# Binder edits against a bacterial DUF1579 domain-containing protein

The target is a bacterial DUF1579 domain-containing protein.

Target sequence: MAATSAPSGAHDFDFQFGEWRVHHRVKRPATKDWMEFDGTSSVRPVMGGSANVEDNRFDKASGVTRGVALRAFDQETGLWAIWWVDGRAPHGPIDPPVKGRFDKGVGTFYSDGAIDGKAMRVRYTWSRITPRSARWEQAYSFDGEKSWDTNWVMDFERTS

Starting minibinder sequence: MKKEKKKKIIEKLDELADDLVIKRKIVLYIIIIKLISQLKNEDNPEFLKKIYDFLEKNKEELGDEADEILEMIEEVI

All structures and binding outcomes described here are computed, and none is measured.

## Trial 1: E61K

E61K, in binder helix 3, is predicted to bind much worse than the starting design. Lysine keeps the contact with target P93 and removes a like-charge pairing with target D95, but forms no salt bridge. Binder R24 loses its hydrogen bond to target Y124, though the local contacts do not explain so large a drop.

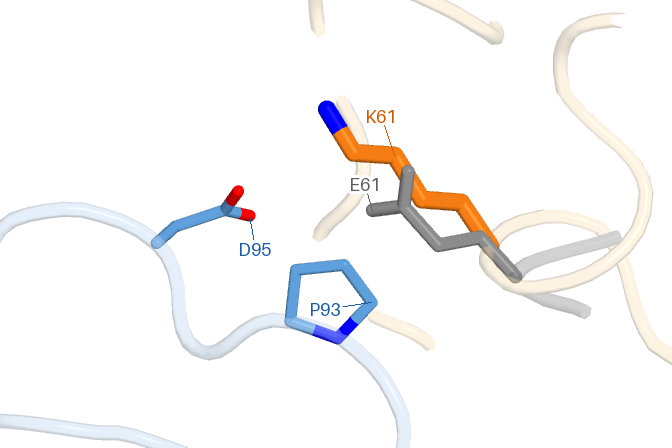
E61K beside target P93 and D95, with the old side chain gray, the new one orange and target residues blue. Throughout, dashed lines are the polar contacts of just the one model drawn; the description keeps to bonds found in a majority of the models.

## Trial 2: Y29F+E61Q

Y29F+E61Q is predicted to weaken binding. In helix 2, phenylalanine lies against target P29 and Y140 as tyrosine did, while glutamine touches target G92 as well as P93. Binder K25 loses its salt bridge to target D95, and R24 its hydrogen bond to target Y124, which may outweigh new backbone hydrogen bonds. The starting design remains the incumbent.

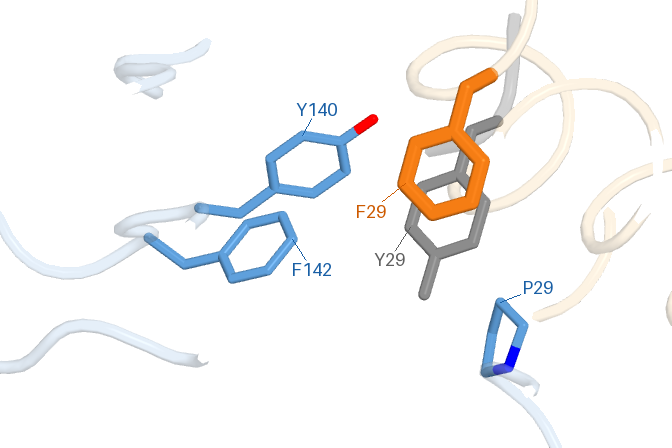
Y29F with target P29, Y140 and F142.

## Trial 3: K23D+R24Y

With K23D+R24Y, predicted binding is sharply reduced. Aspartate in helix 1 pairs with target K60 and R88, replacing a like-charge encounter with R88. In the adjoining loop, tyrosine hydrogen-bonds to target Q138 and keeps W152, but gives up arginine's contacts with W84, Y124 and W136. The binder also settles differently, so better local charge matching may come at the expense of overall fit.

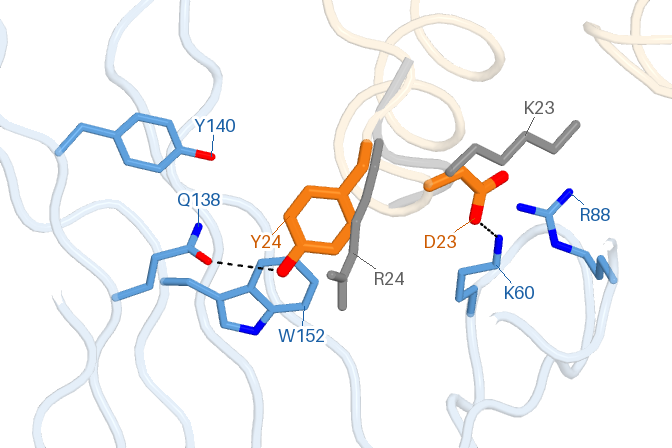
K23D+R24Y with target K60, R88, Q138, Y140 and W152, the old binder overlaid on the new pose.

## Trial 4: I30V

I30V is predicted to boost binding and becomes the incumbent. This helix 2 side chain keeps target F142 and trades M120 for I115. Valine, a carbon smaller but still branched and nonpolar, may sit more comfortably on this hydrophobic patch.

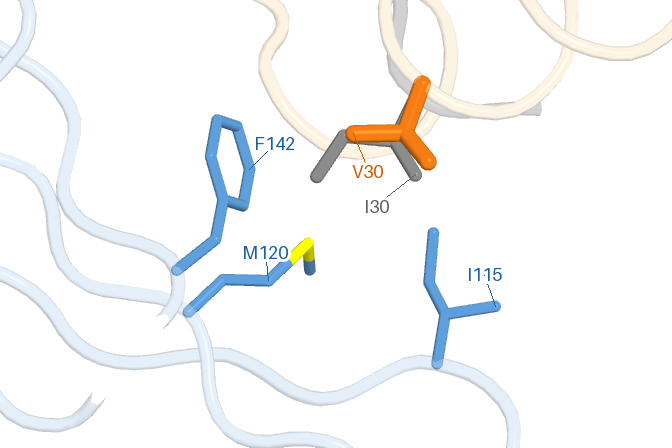
I30V with target I115, M120 and F142.

## Trial 5: Y29H+E60K

Y29H+E60K is predicted to bind far worse than the incumbent. Histidine retains target P29 and Y140 and adds a hydrogen bond to the latter, while lysine in helix 3, like glutamate, only grazes the target loop at A89 and G92. Binder V21 loses its contact with target N151 and its backbone hydrogen bond to Q138, suggesting disturbed seating that either edit could cause.

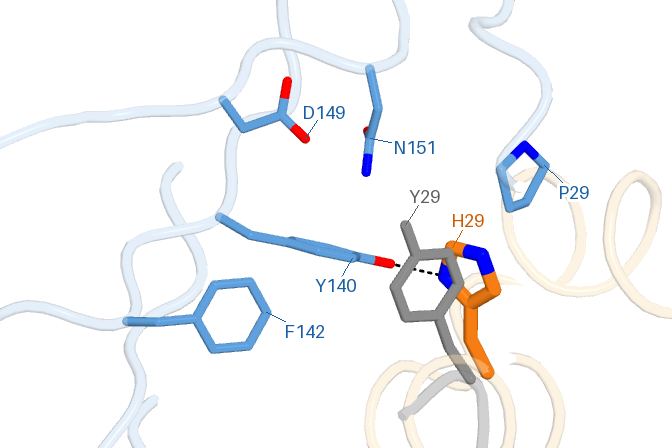
Y29H with target P29, Y140, F142, D149 and N151.

## Trial 6: D14V+V21N

D14V+V21N, both in helix 1, is predicted to diminish binding greatly. Position 14 stays marginal beside target A30. Asparagine hydrogen-bonds to target Y140 and keeps P29, but loses valine's contacts with V26 and N151 and the backbone bond to Q138. Binder D19 also parts from target K60. A polar amide may be a poor substitute for compact nonpolar packing here.

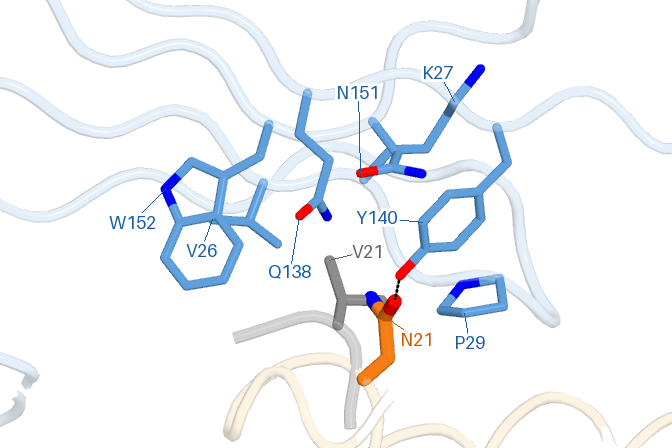
V21N with target V26, P29, Q138, Y140 and N151.

## Trial 7: R24M+K25R

Predicted binding is severely reduced by R24M+K25R, and the complex cannot be modelled reliably. In the incumbent, binder R24 sits among target W84, Y124, W136 and W152, while K25 bonds to the target's P93 backbone and D95. Methionine cannot reproduce arginine's hydrogen bond to Y124, a plausible cost, although K25R may contribute.

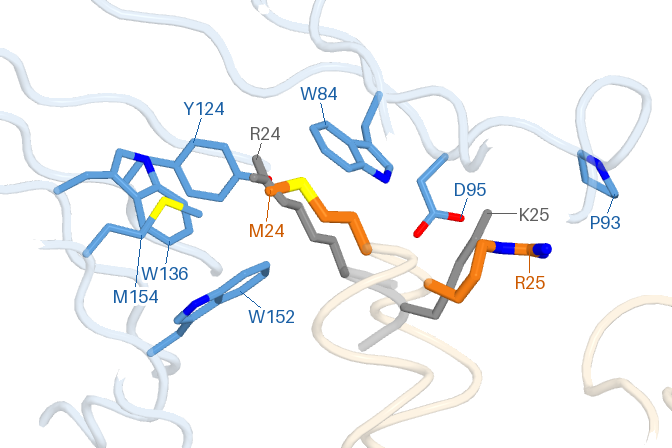
R24M+K25R with target W84, P93, D95, Y124, W136 and W152.

## Trial 8: V27G+Y29S

V27G+Y29S is predicted to bind much worse, with no dependable placement on the target. The edits remove the side chains that cover target I115, P29 and Y140. Lost nonpolar surface is one possible cause, and glycine may also destabilize helix 2.

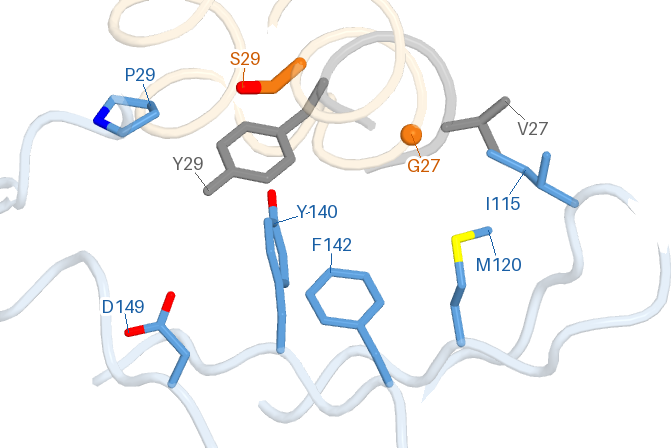
V27G+Y29S overlaid on the earlier design's pose, with target P29, I115, M120 and Y140.

## Trial 9: R24S+D64M

R24S+D64M leaves predicted binding essentially unchanged, and the incumbent stays. Serine gives up arginine's aromatic packing but hydrogen-bonds to target Y124 and Q138, and binder D18 gains a salt bridge to target R28. Position 64, in helix 4, only brushes target R88 either way. Polar bonding may therefore make up for lost bulk at position 24, at least alongside D64M.

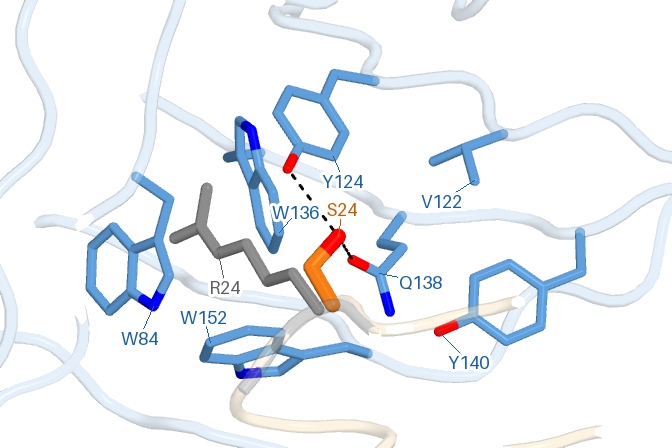
R24S with target W84, Y124, W136, Q138 and W152.

## Trial 10: D19Y+G63D

D19Y+G63D is predicted to weaken binding severely, leaving the binder's position uncertain. Tyrosine removes the helix 1 carboxylate that bridges target K60 and R88, a likely penalty. However, replacing glycine could also strain the binder loop that skirts target R88 and A89.

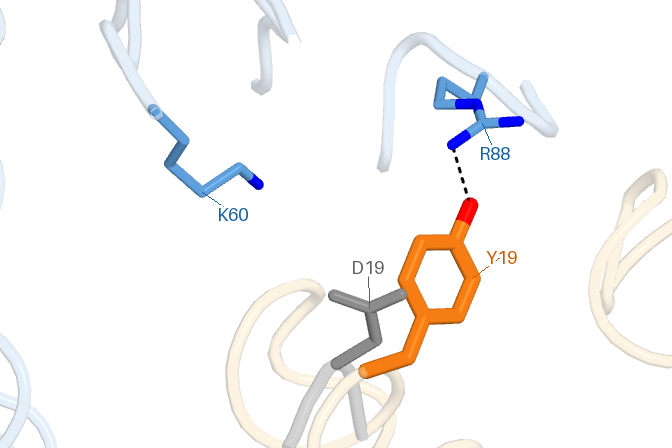
D19Y with target K60 and R88.

## Trial 11: R24L

R24L alone is predicted to bind far worse and yields no trustworthy complex. Leucine is hydrophobic enough for the target's tryptophans but offers Y124 no side-chain hydrogen bond. Since serine is tolerated in trial 9, lost polarity seems a better explanation than lost length or charge.

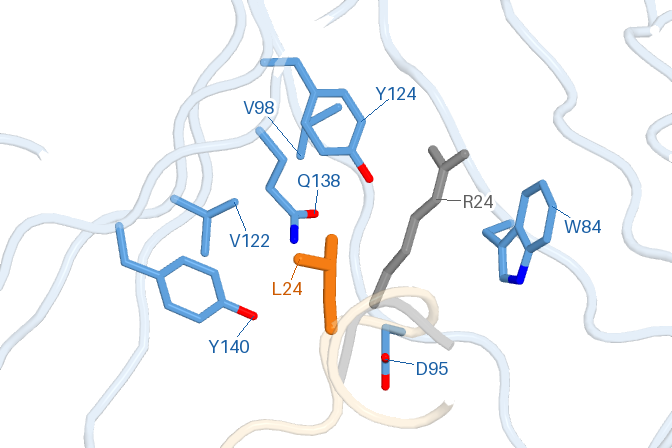
R24L with target W84, V122, Y124, Q138 and Y140.

## Trial 12: R24E+E60A

For R24E+E60A, predicted binding is greatly reduced and the arrangement is unresolved. Alanine removes only glancing contacts with target A89, H91 and G92. Glutamate would bring negative charge to aromatic faces that generally favor cations, making it the likelier cause, though it is not tested alone.

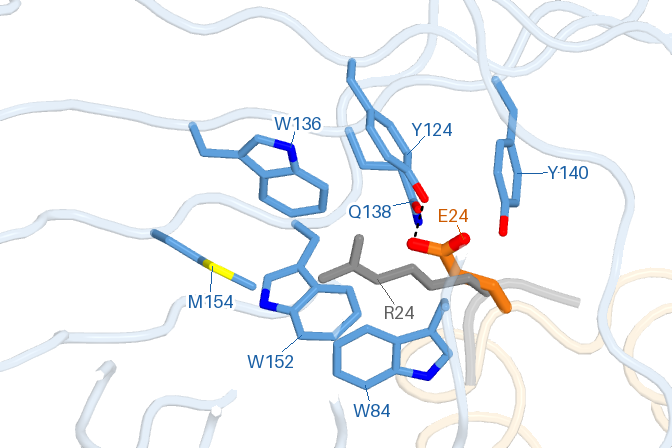
R24E with target W84, Y124, W136, Q138 and W152.

## Trial 13: R24Y

R24Y, now without K23D, is predicted to diminish binding sharply, and no reliable binding mode emerges. Tyrosine can donate a hydrogen bond, but its rigid ring may not fit among target W84, Y124, W136 and W152 as flexible arginine or small serine does. This edit could by itself account for the outcome of trial 3.

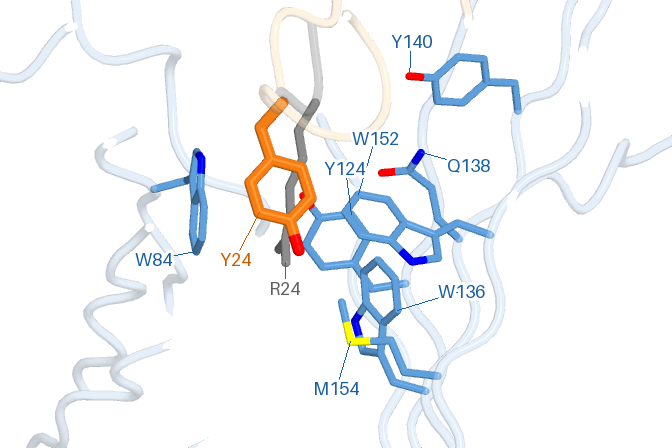
R24Y with target W84, Y124, W136, Q138 and W152.

## Trial 14: I22S

I22S is predicted to bind much worse. Isoleucine in helix 1 nestles against target V26, F37, F58 and W152, of which serine keeps only W152. A new hydrogen bond to target R88 apparently cannot repay the vacated hydrophobic surface, and binder D19 also loses its salt bridge to target K60.

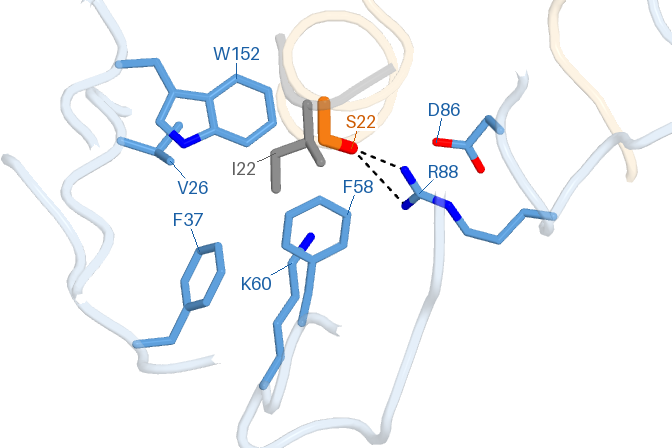
I22S with target V26, F37, F58, R88 and W152.

## Trial 15: V27A

Predicted binding is about the same with V27A, so the incumbent is kept. Valine rests against target I115, whereas alanine only skims I115 and M120. That contact appears dispensable, which points to glycine's flexibility or to Y29S as the problem in trial 8.

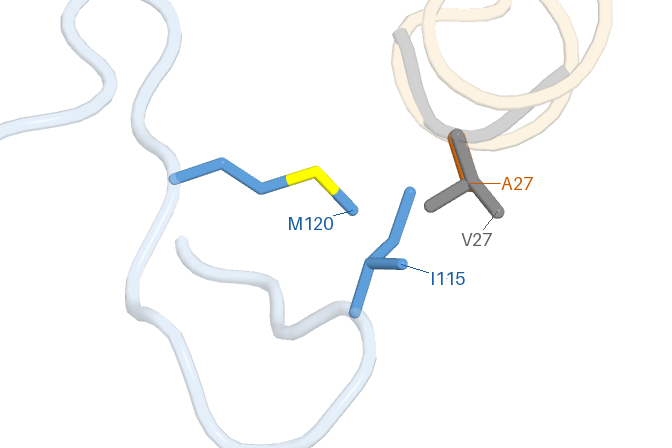
V27A with target I115 and M120.

## Trial 16: I26M+E60Y

I26M+E60Y is predicted to strengthen binding and becomes the incumbent. Methionine in helix 2 keeps target M120, V122 and Y140, exchanging F142 for R121. Tyrosine turns a marginal position into a real contact, lying along target A89, H91 and G92 and hydrogen-bonding to the H91 backbone. Binder V30 also picks up target M120, although V21 loses its backbone bond to target Q138. Broader coverage may explain the gain, but neither edit can be credited separately.

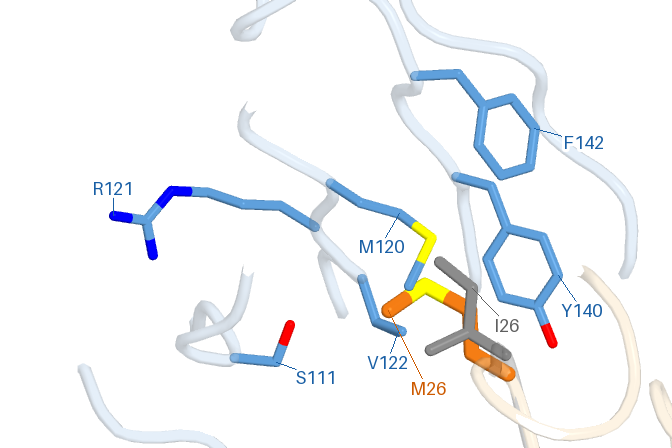
I26M with target M120, R121, V122, Y140 and F142.

## Trial 17: D19V+K23L

D19V+K23L is predicted to bind far worse than the new incumbent. Leucine keeps target D86 and R88, removes the like-charge pairing with R88 and gains a backbone hydrogen bond to W84. Valine, however, forfeits the salt bridges to target K60 and R88 and finds no lasting partner, while binder V21 and I22 lose packing. Together with trial 10, this suggests that D19 helps hold helix 1 in place.

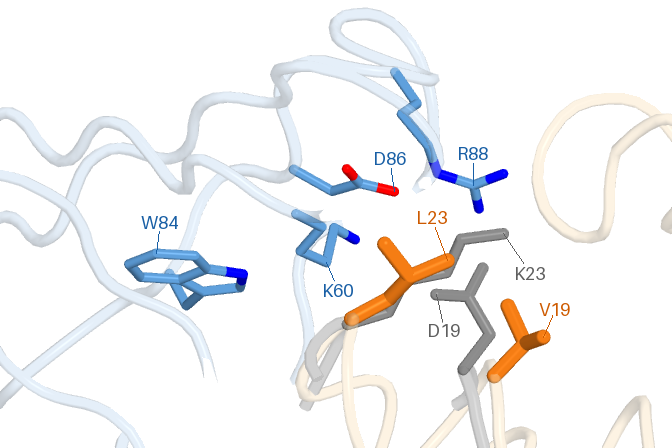
D19V+K23L with target K60, W84, D86 and R88.

## Trial 18: D14S+I22L

D14S+I22L leaves predicted binding roughly unchanged and is not carried forward. Leucine meets target V26, F37 and W152 just as isoleucine does. Serine loosens the contact with target A30, and binder V21 slips from target V26, at little apparent cost. Position 22 seems to need hydrophobic bulk more than a particular branching pattern.

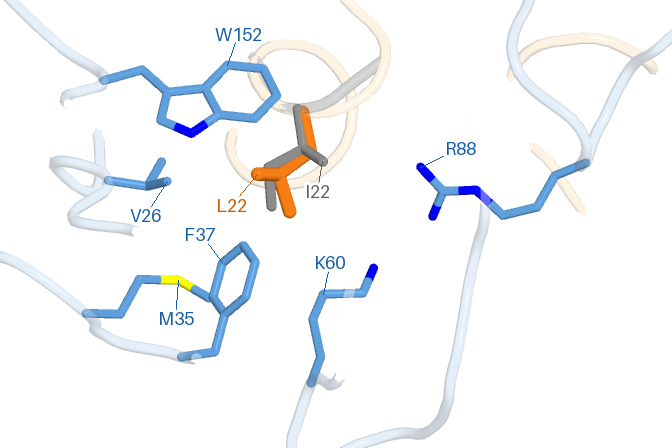
I22L with target V26, F37 and W152.

## Final design and target preferences

The best design carries I26M+I30V+E60Y. It is predicted to bind better than the starting design, with a confidently modelled interface.

Final sequence: MKKEKKKKIIEKLDELADDLVIKRKMVLYVIIIKLISQLKNEDNPEFLKKIYDFLEKNKYELGDEADEILEMIEEVI

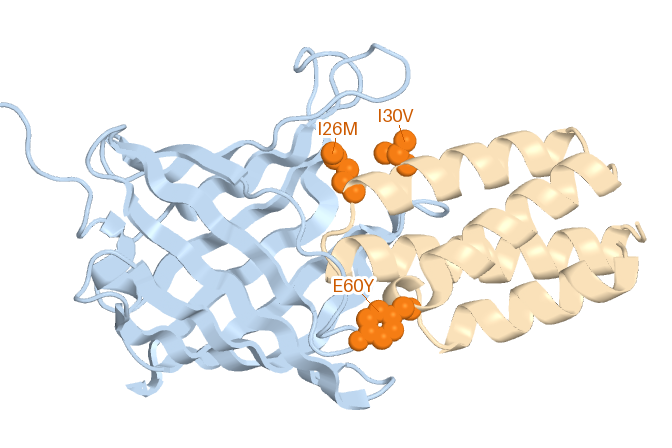
The final complex, with the target pale blue, the binder pale orange and side chains that differ from the start as orange spheres.

The predictions favor an interface centered on the end of helix 1, the following loop and the start of helix 2. Binder position 22 needs a sizable aliphatic residue, isoleucine or leucine, against target V26, F37 and W152. Position 24 favors arginine among the target's aromatic rings, with serine tolerated alongside D64M. Leucine and tyrosine are strongly disfavored there, as are the paired edits containing methionine or glutamate.

Largely on the evidence of paired edits, the predictions also favor an acid at position 19 facing target K60 and R88, valine at 21, lysine at 25 facing target D95, and tyrosine at 29 against target P29 and Y140. Valine is preferred over isoleucine at 30, beside target I115 and F142. Methionine at 26 and tyrosine at 60 are favored together, covering the target's M120–V122 strand region and A89–G92 loop, respectively.

Position 27 tolerates alanine, and position 14 appears to accept serine. The changes to avoid are stripping hydrophobic bulk from position 22, neutralizing position 19, and placing lysine at 61, where an apparently better charge match is predicted to weaken binding greatly.